# Side-chain replacements in a nanobody against a SWIM-type domain

The chosen site on this SWIM-type domain-containing protein from Sulfolobaceae posed a mixed chemical problem. Its helical surface set leucine, methionine and tyrosine among lysines and arginine, so a binder had to cover nonpolar groups while accommodating positive charge. All structures and binding effects described here were computed rather than measured, and may be mistaken.

Target sequence: MLYVSRNGKVRINYLKREDSLLIAKGEVASSSKPNVFHKVEIVYSFEKKYLIRGSCDCEISSFYGICKHQLMLLYVSLRARKKISKTL

Starting nanobody: EVKLVESGGGLVQPGGSLRLSCAASGSSSFLLVMGWYRQTPGKQRDLVADILFDELSFYGDSVKGRFTISRDNTKNTVYLQMNSLKPEDTAVYYCYGSRGFTEEYWGQGTQVTVSS

Predicted starting complex, target first:
Amino acid sequence: MLYVSRNGKVRINYLKREDSLLIAKGEVASSSKPNVFHKVEIVYSFEKKYLIRGSCDCEISSFYGICKHQLMLLYVSLRARKKISKTL
Amino acid sequence: EVKLVESGGGLVQPGGSLRLSCAASGSSSFLLVMGWYRQTPGKQRDLVADILFDELSFYGDSVKGRFTISRDNTKNTVYLQMNSLKPEDTAVYYCYGSRGFTEEYWGQGTQVTVSS
Repeated sequence: MLYVSRNGKVRINYLKREDSLLIAKGEVASSSKPNVFHKVEIVYSFEKKYLIRGSCDCEISSFYGICKHQLMLLYVSLRARKKISKTL
Repeated sequence: EVKLVESGGGLVQPGGSLRLSCAASGSSSFLLVMGWYRQTPGKQRDLVADILFDELSFYGDSVKGRFTISRDNTKNTVYLQMNSLKPEDTAVYYCYGSRGFTEEYWGQGTQVTVSS
């Protein structure tokens, strides 16, 4: 586990930048089910400024392909990347 | 297409408090991220705080513990509660919003002055 958001809702297990891509994998707390975390993976393009790939094991992602959990992982990953880089 | 309107700035003594508000209006005016930047003359805008939905917030190091960001999505409004204000907090505070991480919107700015 590389990083946990301040409210504990987002846990980053893997975070790497490869050229213009940010690759993140982690867990995001369910809004509706206490103590449930969804497994989430994303690939974000700094060049295109959107998610080019994402997955989540929630029902919304299974139905629509994208969900708030992916956006939550991205938000934290973009901020944690800077903090992780500063610490190293 | 989205307009951000700030309020709540002004003059306050050191140690005092202010609460900034920023409402988003216009068609499709929901913004994923809303927040606040501040700028002093001759410097770039610095992130003060932002918030994704009403779930996740981030604070600049110099304001952590003193400022609290919050959001009311039913009113499309973000708030910044500023406590224990210092002269160093004197700046123009700009409301900021982002939709889909690609479209950025800025308010006109509100002056906050912390002085005896």

Numbering is sequential along each chain and follows no antibody scheme. Each trial was built on, and compared with, the best design so far.

## Trial 1: L32->N, I51->V and L52->R

The nanobody's L32 (CDR1) and I51 (CDR2) grazed target L71 and Y75, respectively, while L52 (CDR2) rested on target M72 and Y75. Together, L32->N, I51->V and L52->R were predicted to be strongly deleterious. No reliable pose emerged. Arginine may have suited the nonpolar patch poorly, although its effect was not isolated.

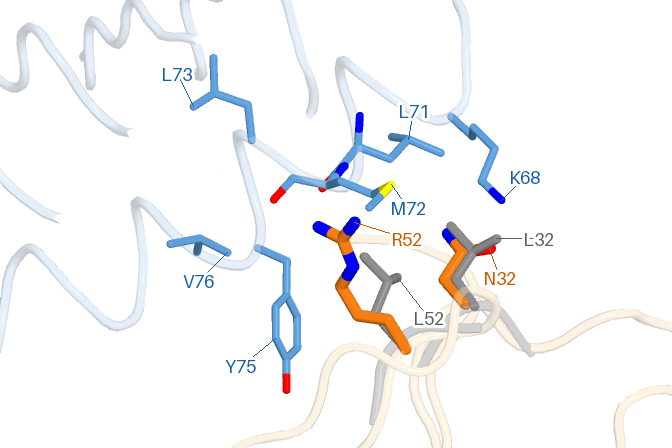
L52->R and L32->N overlaid on the earlier pose near target L71, M72 and Y75, with old side chains gray, new ones orange and target residues blue. Only one of the repeated predictions is pictured each time, with dashes for its possible hydrogen bonds; the discussion ignores those that don't recur across predictions.

## Trial 2: V33->A, D50->A and I51->L

V33->A, D50->A and I51->L altered binder residues around target Y75. V33 packed against it, I51 brushed it, and D50 (CDR2) both packed and hydrogen-bonded with it while forming a salt bridge to target R79. The prediction was strongly deleterious, and the binding geometry became uncertain. The alanines plausibly removed both packing and charge pairing.

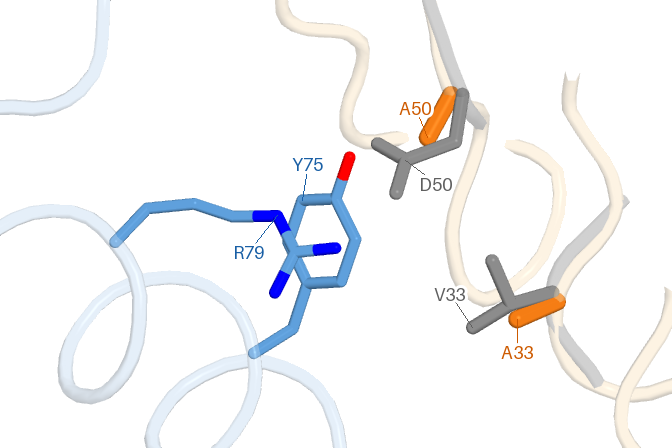
D50->A and V33->A overlaid on the earlier pose beside target Y75 and R79.

## Trial 3: D50->E

D50->E lengthened the binder's partner for target Y75 and R79 while keeping its charge. It was predicted to be deleterious. No dependable pose remained, suggesting that the carboxylate's reach mattered as well as its charge.

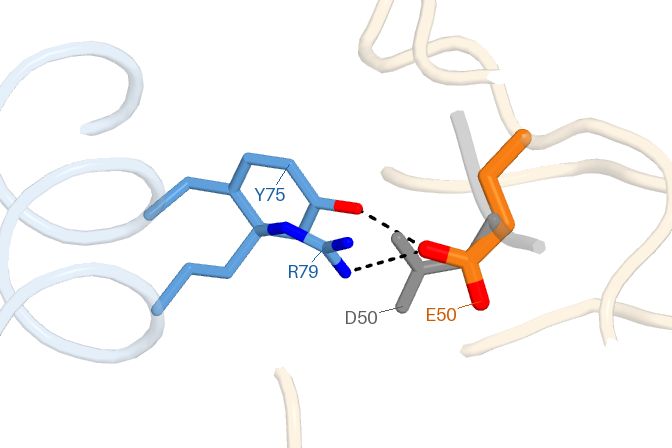
D50->E beside target Y75 and R79.

## Trial 4: E55->K

Binder E55 (CDR2) formed salt bridges with target K9 and K68, and a backbone hydrogen bond with N7. E55->K was predicted to be strongly deleterious. The nanobody could not be placed confidently, probably because a positive charge now faced those lysines.

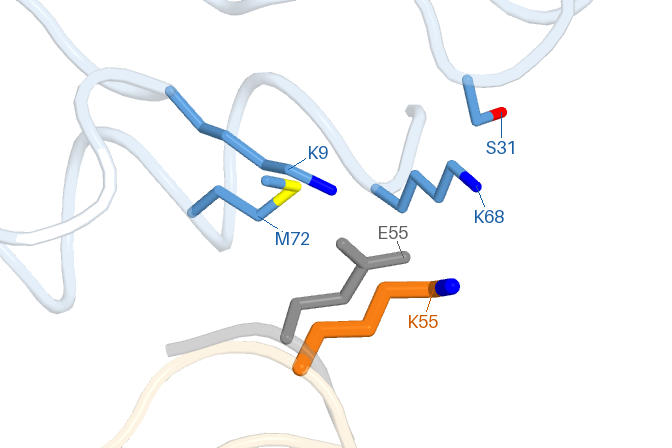
E55->K near target K9, K68 and M72.

## Trial 5: F101->I

F101->I replaced a CDR3 ring that lay against target L71 and L74. The predicted effect was deleterious, with no trustworthy pose. Although nonpolar, the smaller, branched isoleucine may have covered these leucines less well.

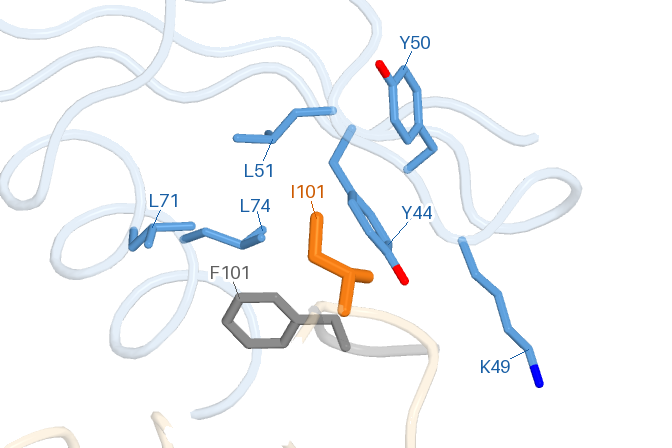
F101->I near target Y50, L71 and L74.

## Trial 6: L32->R, F58->G and Y59->G

Binder L32 lightly touched target L71. In CDR2, F58 packed on target R79 and made a backbone hydrogen bond with Y75, while Y59 lay against R6. L32->R, F58->G and Y59->G were jointly predicted to be strongly deleterious. The pose was unresolved, and lost rings, a looser backbone or added positive charge could each have contributed.

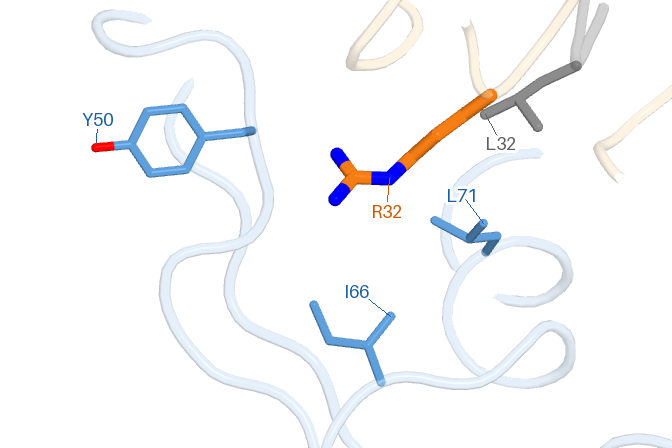
L32->R near target Y50, I66 and L71.

## Trial 7: L56->F, F101->Q and T102->W

Binder L56 (CDR2) nestled among target V10, M72, Y75 and V76, F101 covered L71 and L74, and T102 (CDR3) met K49. A strongly deleterious effect was predicted for L56->F, F101->Q and T102->W together. No convincing complex formed, perhaps because separate nonpolar patches were disturbed at once.

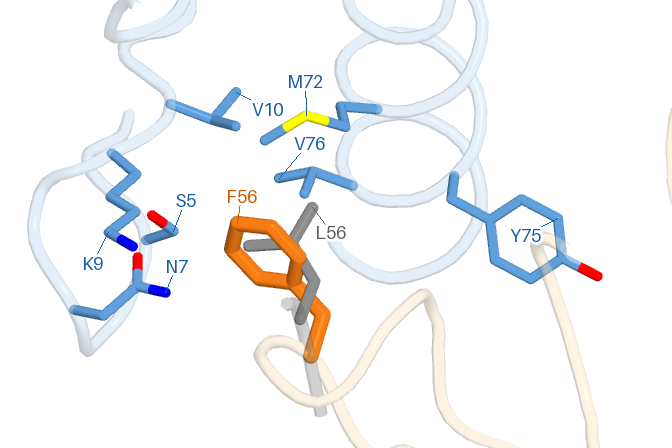
L56->F among target V10, M72, Y75 and V76.

## Trial 8: D50->L, I51->F and L56->V

D50->L, I51->F and L56->V changed the binder's partner for target R79, a marginal neighbor of Y75, and the residue bridging V10 and the helix. The combination was predicted to be deleterious and gave no reliable pose. Leucine could not form the salt bridge and valine may have been too short, but neither was tested alone.

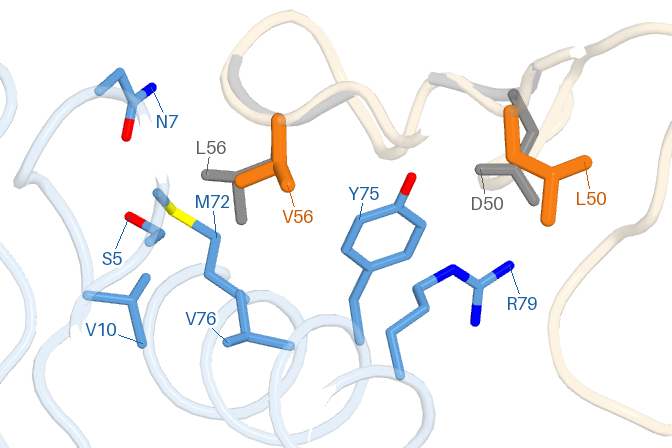
L56->V and D50->L overlaid on the earlier pose near target V10, Y75 and R79.

## Trial 9: D50->F

D50->F put an aromatic ring where the binder's aspartate engaged target Y75 and R79. This was predicted to be strongly deleterious. The pose became uncertain, suggesting that nonpolar bulk could not substitute for the polar interactions.

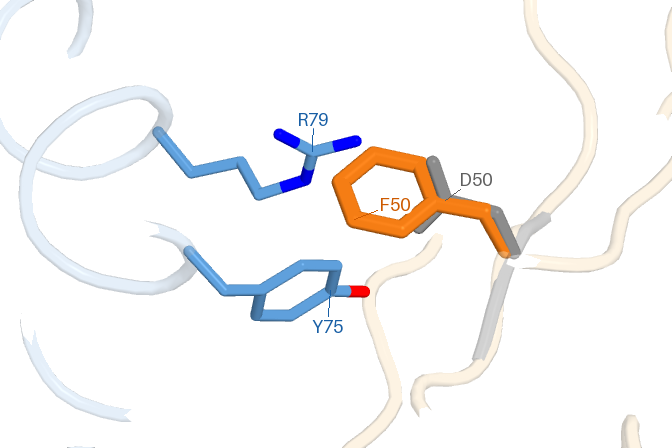
D50->F overlaid on the earlier pose beside target Y75 and R79.

## Trial 10: G100->F

Binder G100 (CDR3) scarcely reached target K49. G100->F was predicted to be beneficial and was carried forward. The phenylalanine also only grazed K49, and binder F101 lost its packing on target L71, so the contacts did not explain the gain.

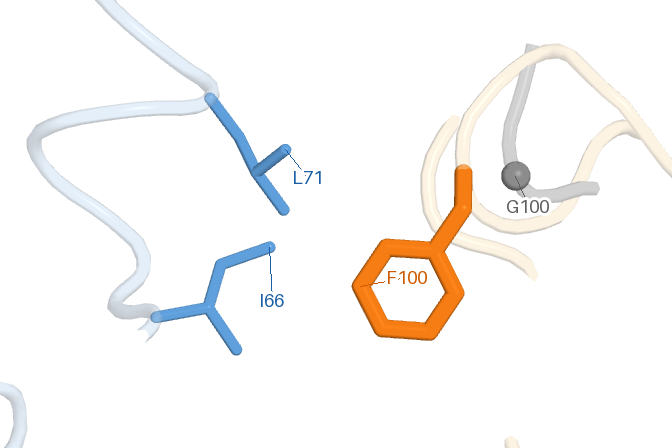
G100->F near target I66 and L71.

## Trial 11: D50->N

In the best design so far, binder D50 still hydrogen-bonded to target Y75 and paired with R79. D50->N, which preserved size but removed charge, was predicted to be strongly deleterious. No confident placement was found. With the glutamate result, this implied that both charge and short reach were needed.

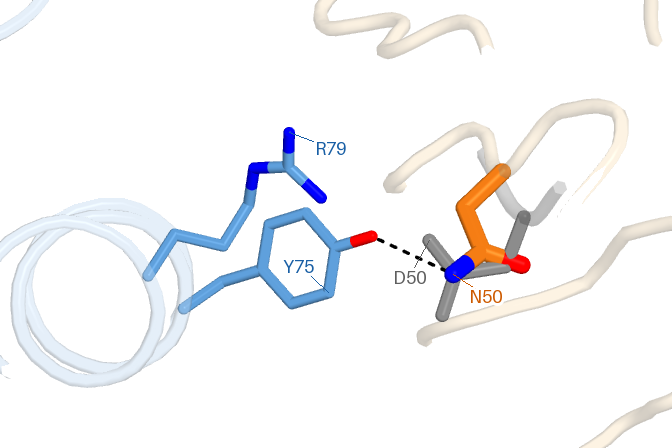
D50->N beside target Y75 and R79.

## Trial 12: F58->W

F58->W enlarged the binder ring lying on target R79, at a position whose backbone hydrogen bond involved Y75. The replacement was predicted to be beneficial and was retained. Tryptophan kept those contacts and also reached target Y3, A80 and K83. In the framework, L47 gained packing on R79 and D61 a salt bridge with K83, although binder L56 lost a backbone hydrogen bond with Y75. The broader ring probably helped by covering more of the helix, including the aliphatic stems of its basic residues.

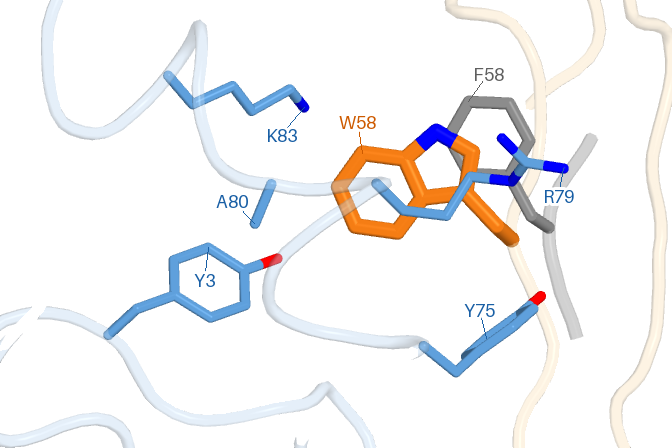
F58->W among target Y3, Y75, R79, A80 and K83.

## Trial 13: L56->F

L56->F was now made alone, at the binder position surrounded by target V10, M72, Y75 and V76. Its predicted effect was strongly deleterious. Phenylalanine kept those neighbors and added target N7, K9 and a backbone hydrogen bond with Y75, while binder W58 lost touch with Y3. The contacts did not clearly explain the penalty, though the ring may have crowded the pocket.

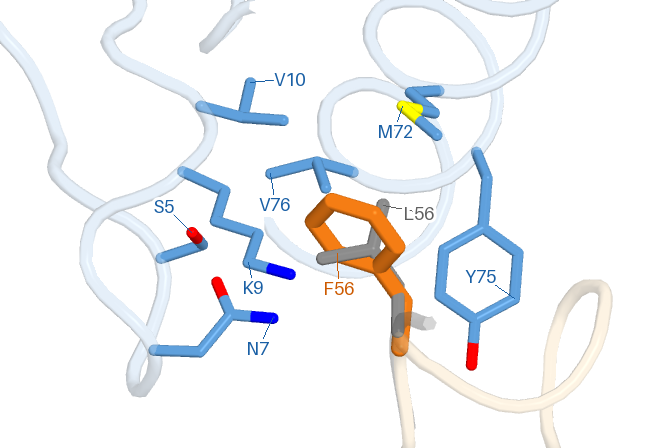
L56->F near target N7, K9, V10, M72, Y75 and V76.

## Trial 14: W58->E

Binder W58 spanned target Y3, R79, A80 and K83, with a backbone hydrogen bond to Y75. W58->E was predicted to be deleterious. Glutamate retained only packing on R79. The binder's L47, D61 and F101 also lost contact with R79, K83 and Y75, respectively. Despite the positive surroundings, broad coverage apparently mattered more here than negative charge.

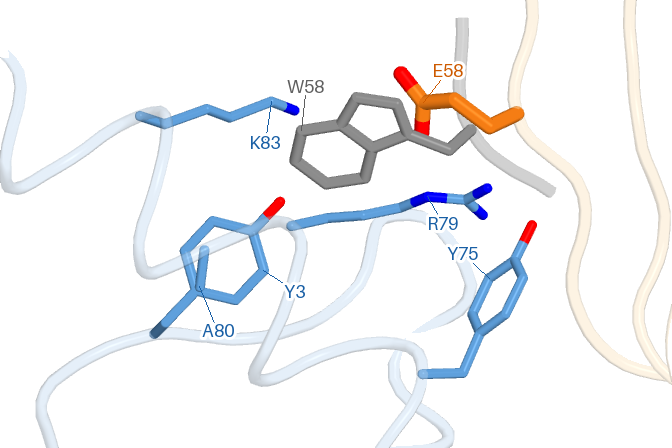
W58->E near target Y3, Y75, R79, A80 and K83.

## Trial 15: I51->P

Binder I51 made only glancing contact with target Y75. I51->P was predicted to be strongly deleterious, leaving no credible pose. Proline restricts the backbone and lacks an amide hydrogen, so it may have displaced the neighboring D50 and L52.

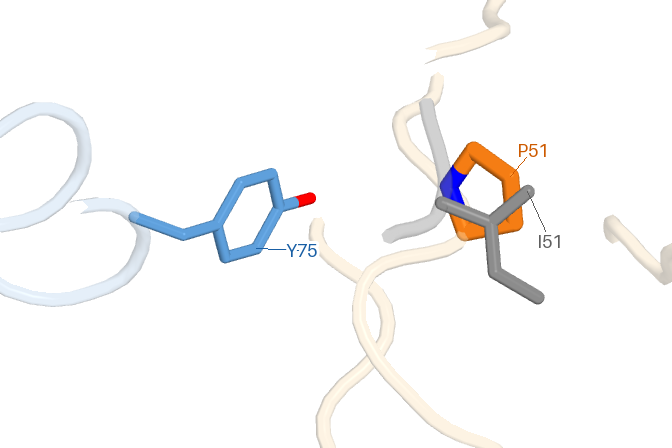
I51->P overlaid on the earlier pose beside target Y75.

## Trial 16: F30->Y, L32->H and S57->T

Binder F30 (CDR1) had no persistent target contact, L32 skimmed target L71, and S57 (CDR2) skimmed Y75. F30->Y, L32->H and S57->T were together predicted to be beneficial and were kept. H32 packed on L71, whereas Y30 and T57 engaged the target no more than their predecessors.

Binder F100 now packed on target I66 and L71, and T102 exchanged packing on K49 for a hydrogen bond to its backbone. Binder V33 lost contact with Y75, as did W58 with Y3. Better coverage of L71 may explain the gain, but no single replacement could be credited.

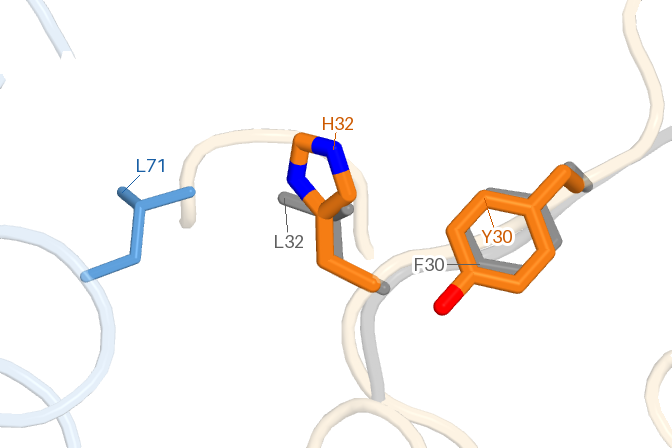
L32->H and F30->Y, with target L71.

## What the target asks of a binder

The best design overall carried F30->Y, L32->H, S57->T, F58->W and G100->F. It was predicted to bind far better than the starting nanobody, with a confidently modelled interface.

Final nanobody: EVKLVESGGGLVQPGGSLRLSCAASGSSSYLHVMGWYRQTPGKQRDLVADILFDELTWYGDSVKGRFTISRDNTKNTVYLQMNSLKPEDTAVYYCYGSRFFTEEYWGQGTQVTVSS

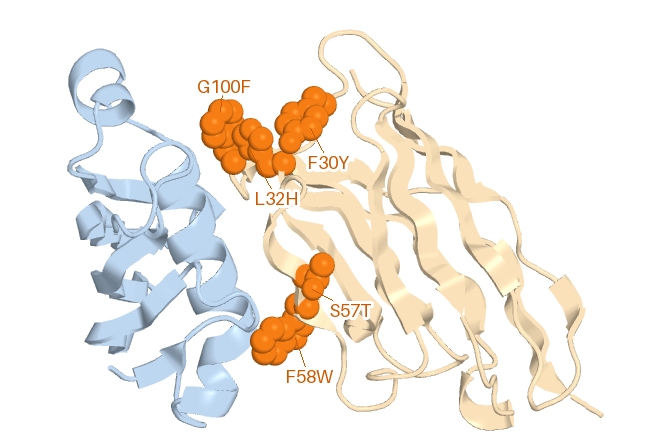
The final complex, with the target pale blue, the binder pale orange and side chains differing from the start as orange spheres.

The predictions favored acids at particular binder positions: aspartate at 50 for target Y75 and R79, and glutamate at 55 for K9 and K68. Binder D61 and E104 also paired with target K83 and K49.

Around these charges, they favored well-fitted packing: leucine at binder position 56 against target V10, M72, Y75 and V76, tryptophan at 58 over R79, A80 and K83, and phenylalanines at 100 and 101 across the patch containing I66, L71 and L74. Binder H32, L52 and F53 added coverage around target L71 and M72, though none was tested alone.

The predictions argued against lengthening or neutralizing the binder's D50, reversing the charge at 55, enlarging L56 to phenylalanine, trading the rings at 58 or 101 for smaller nonaromatic side chains, and placing proline at 51.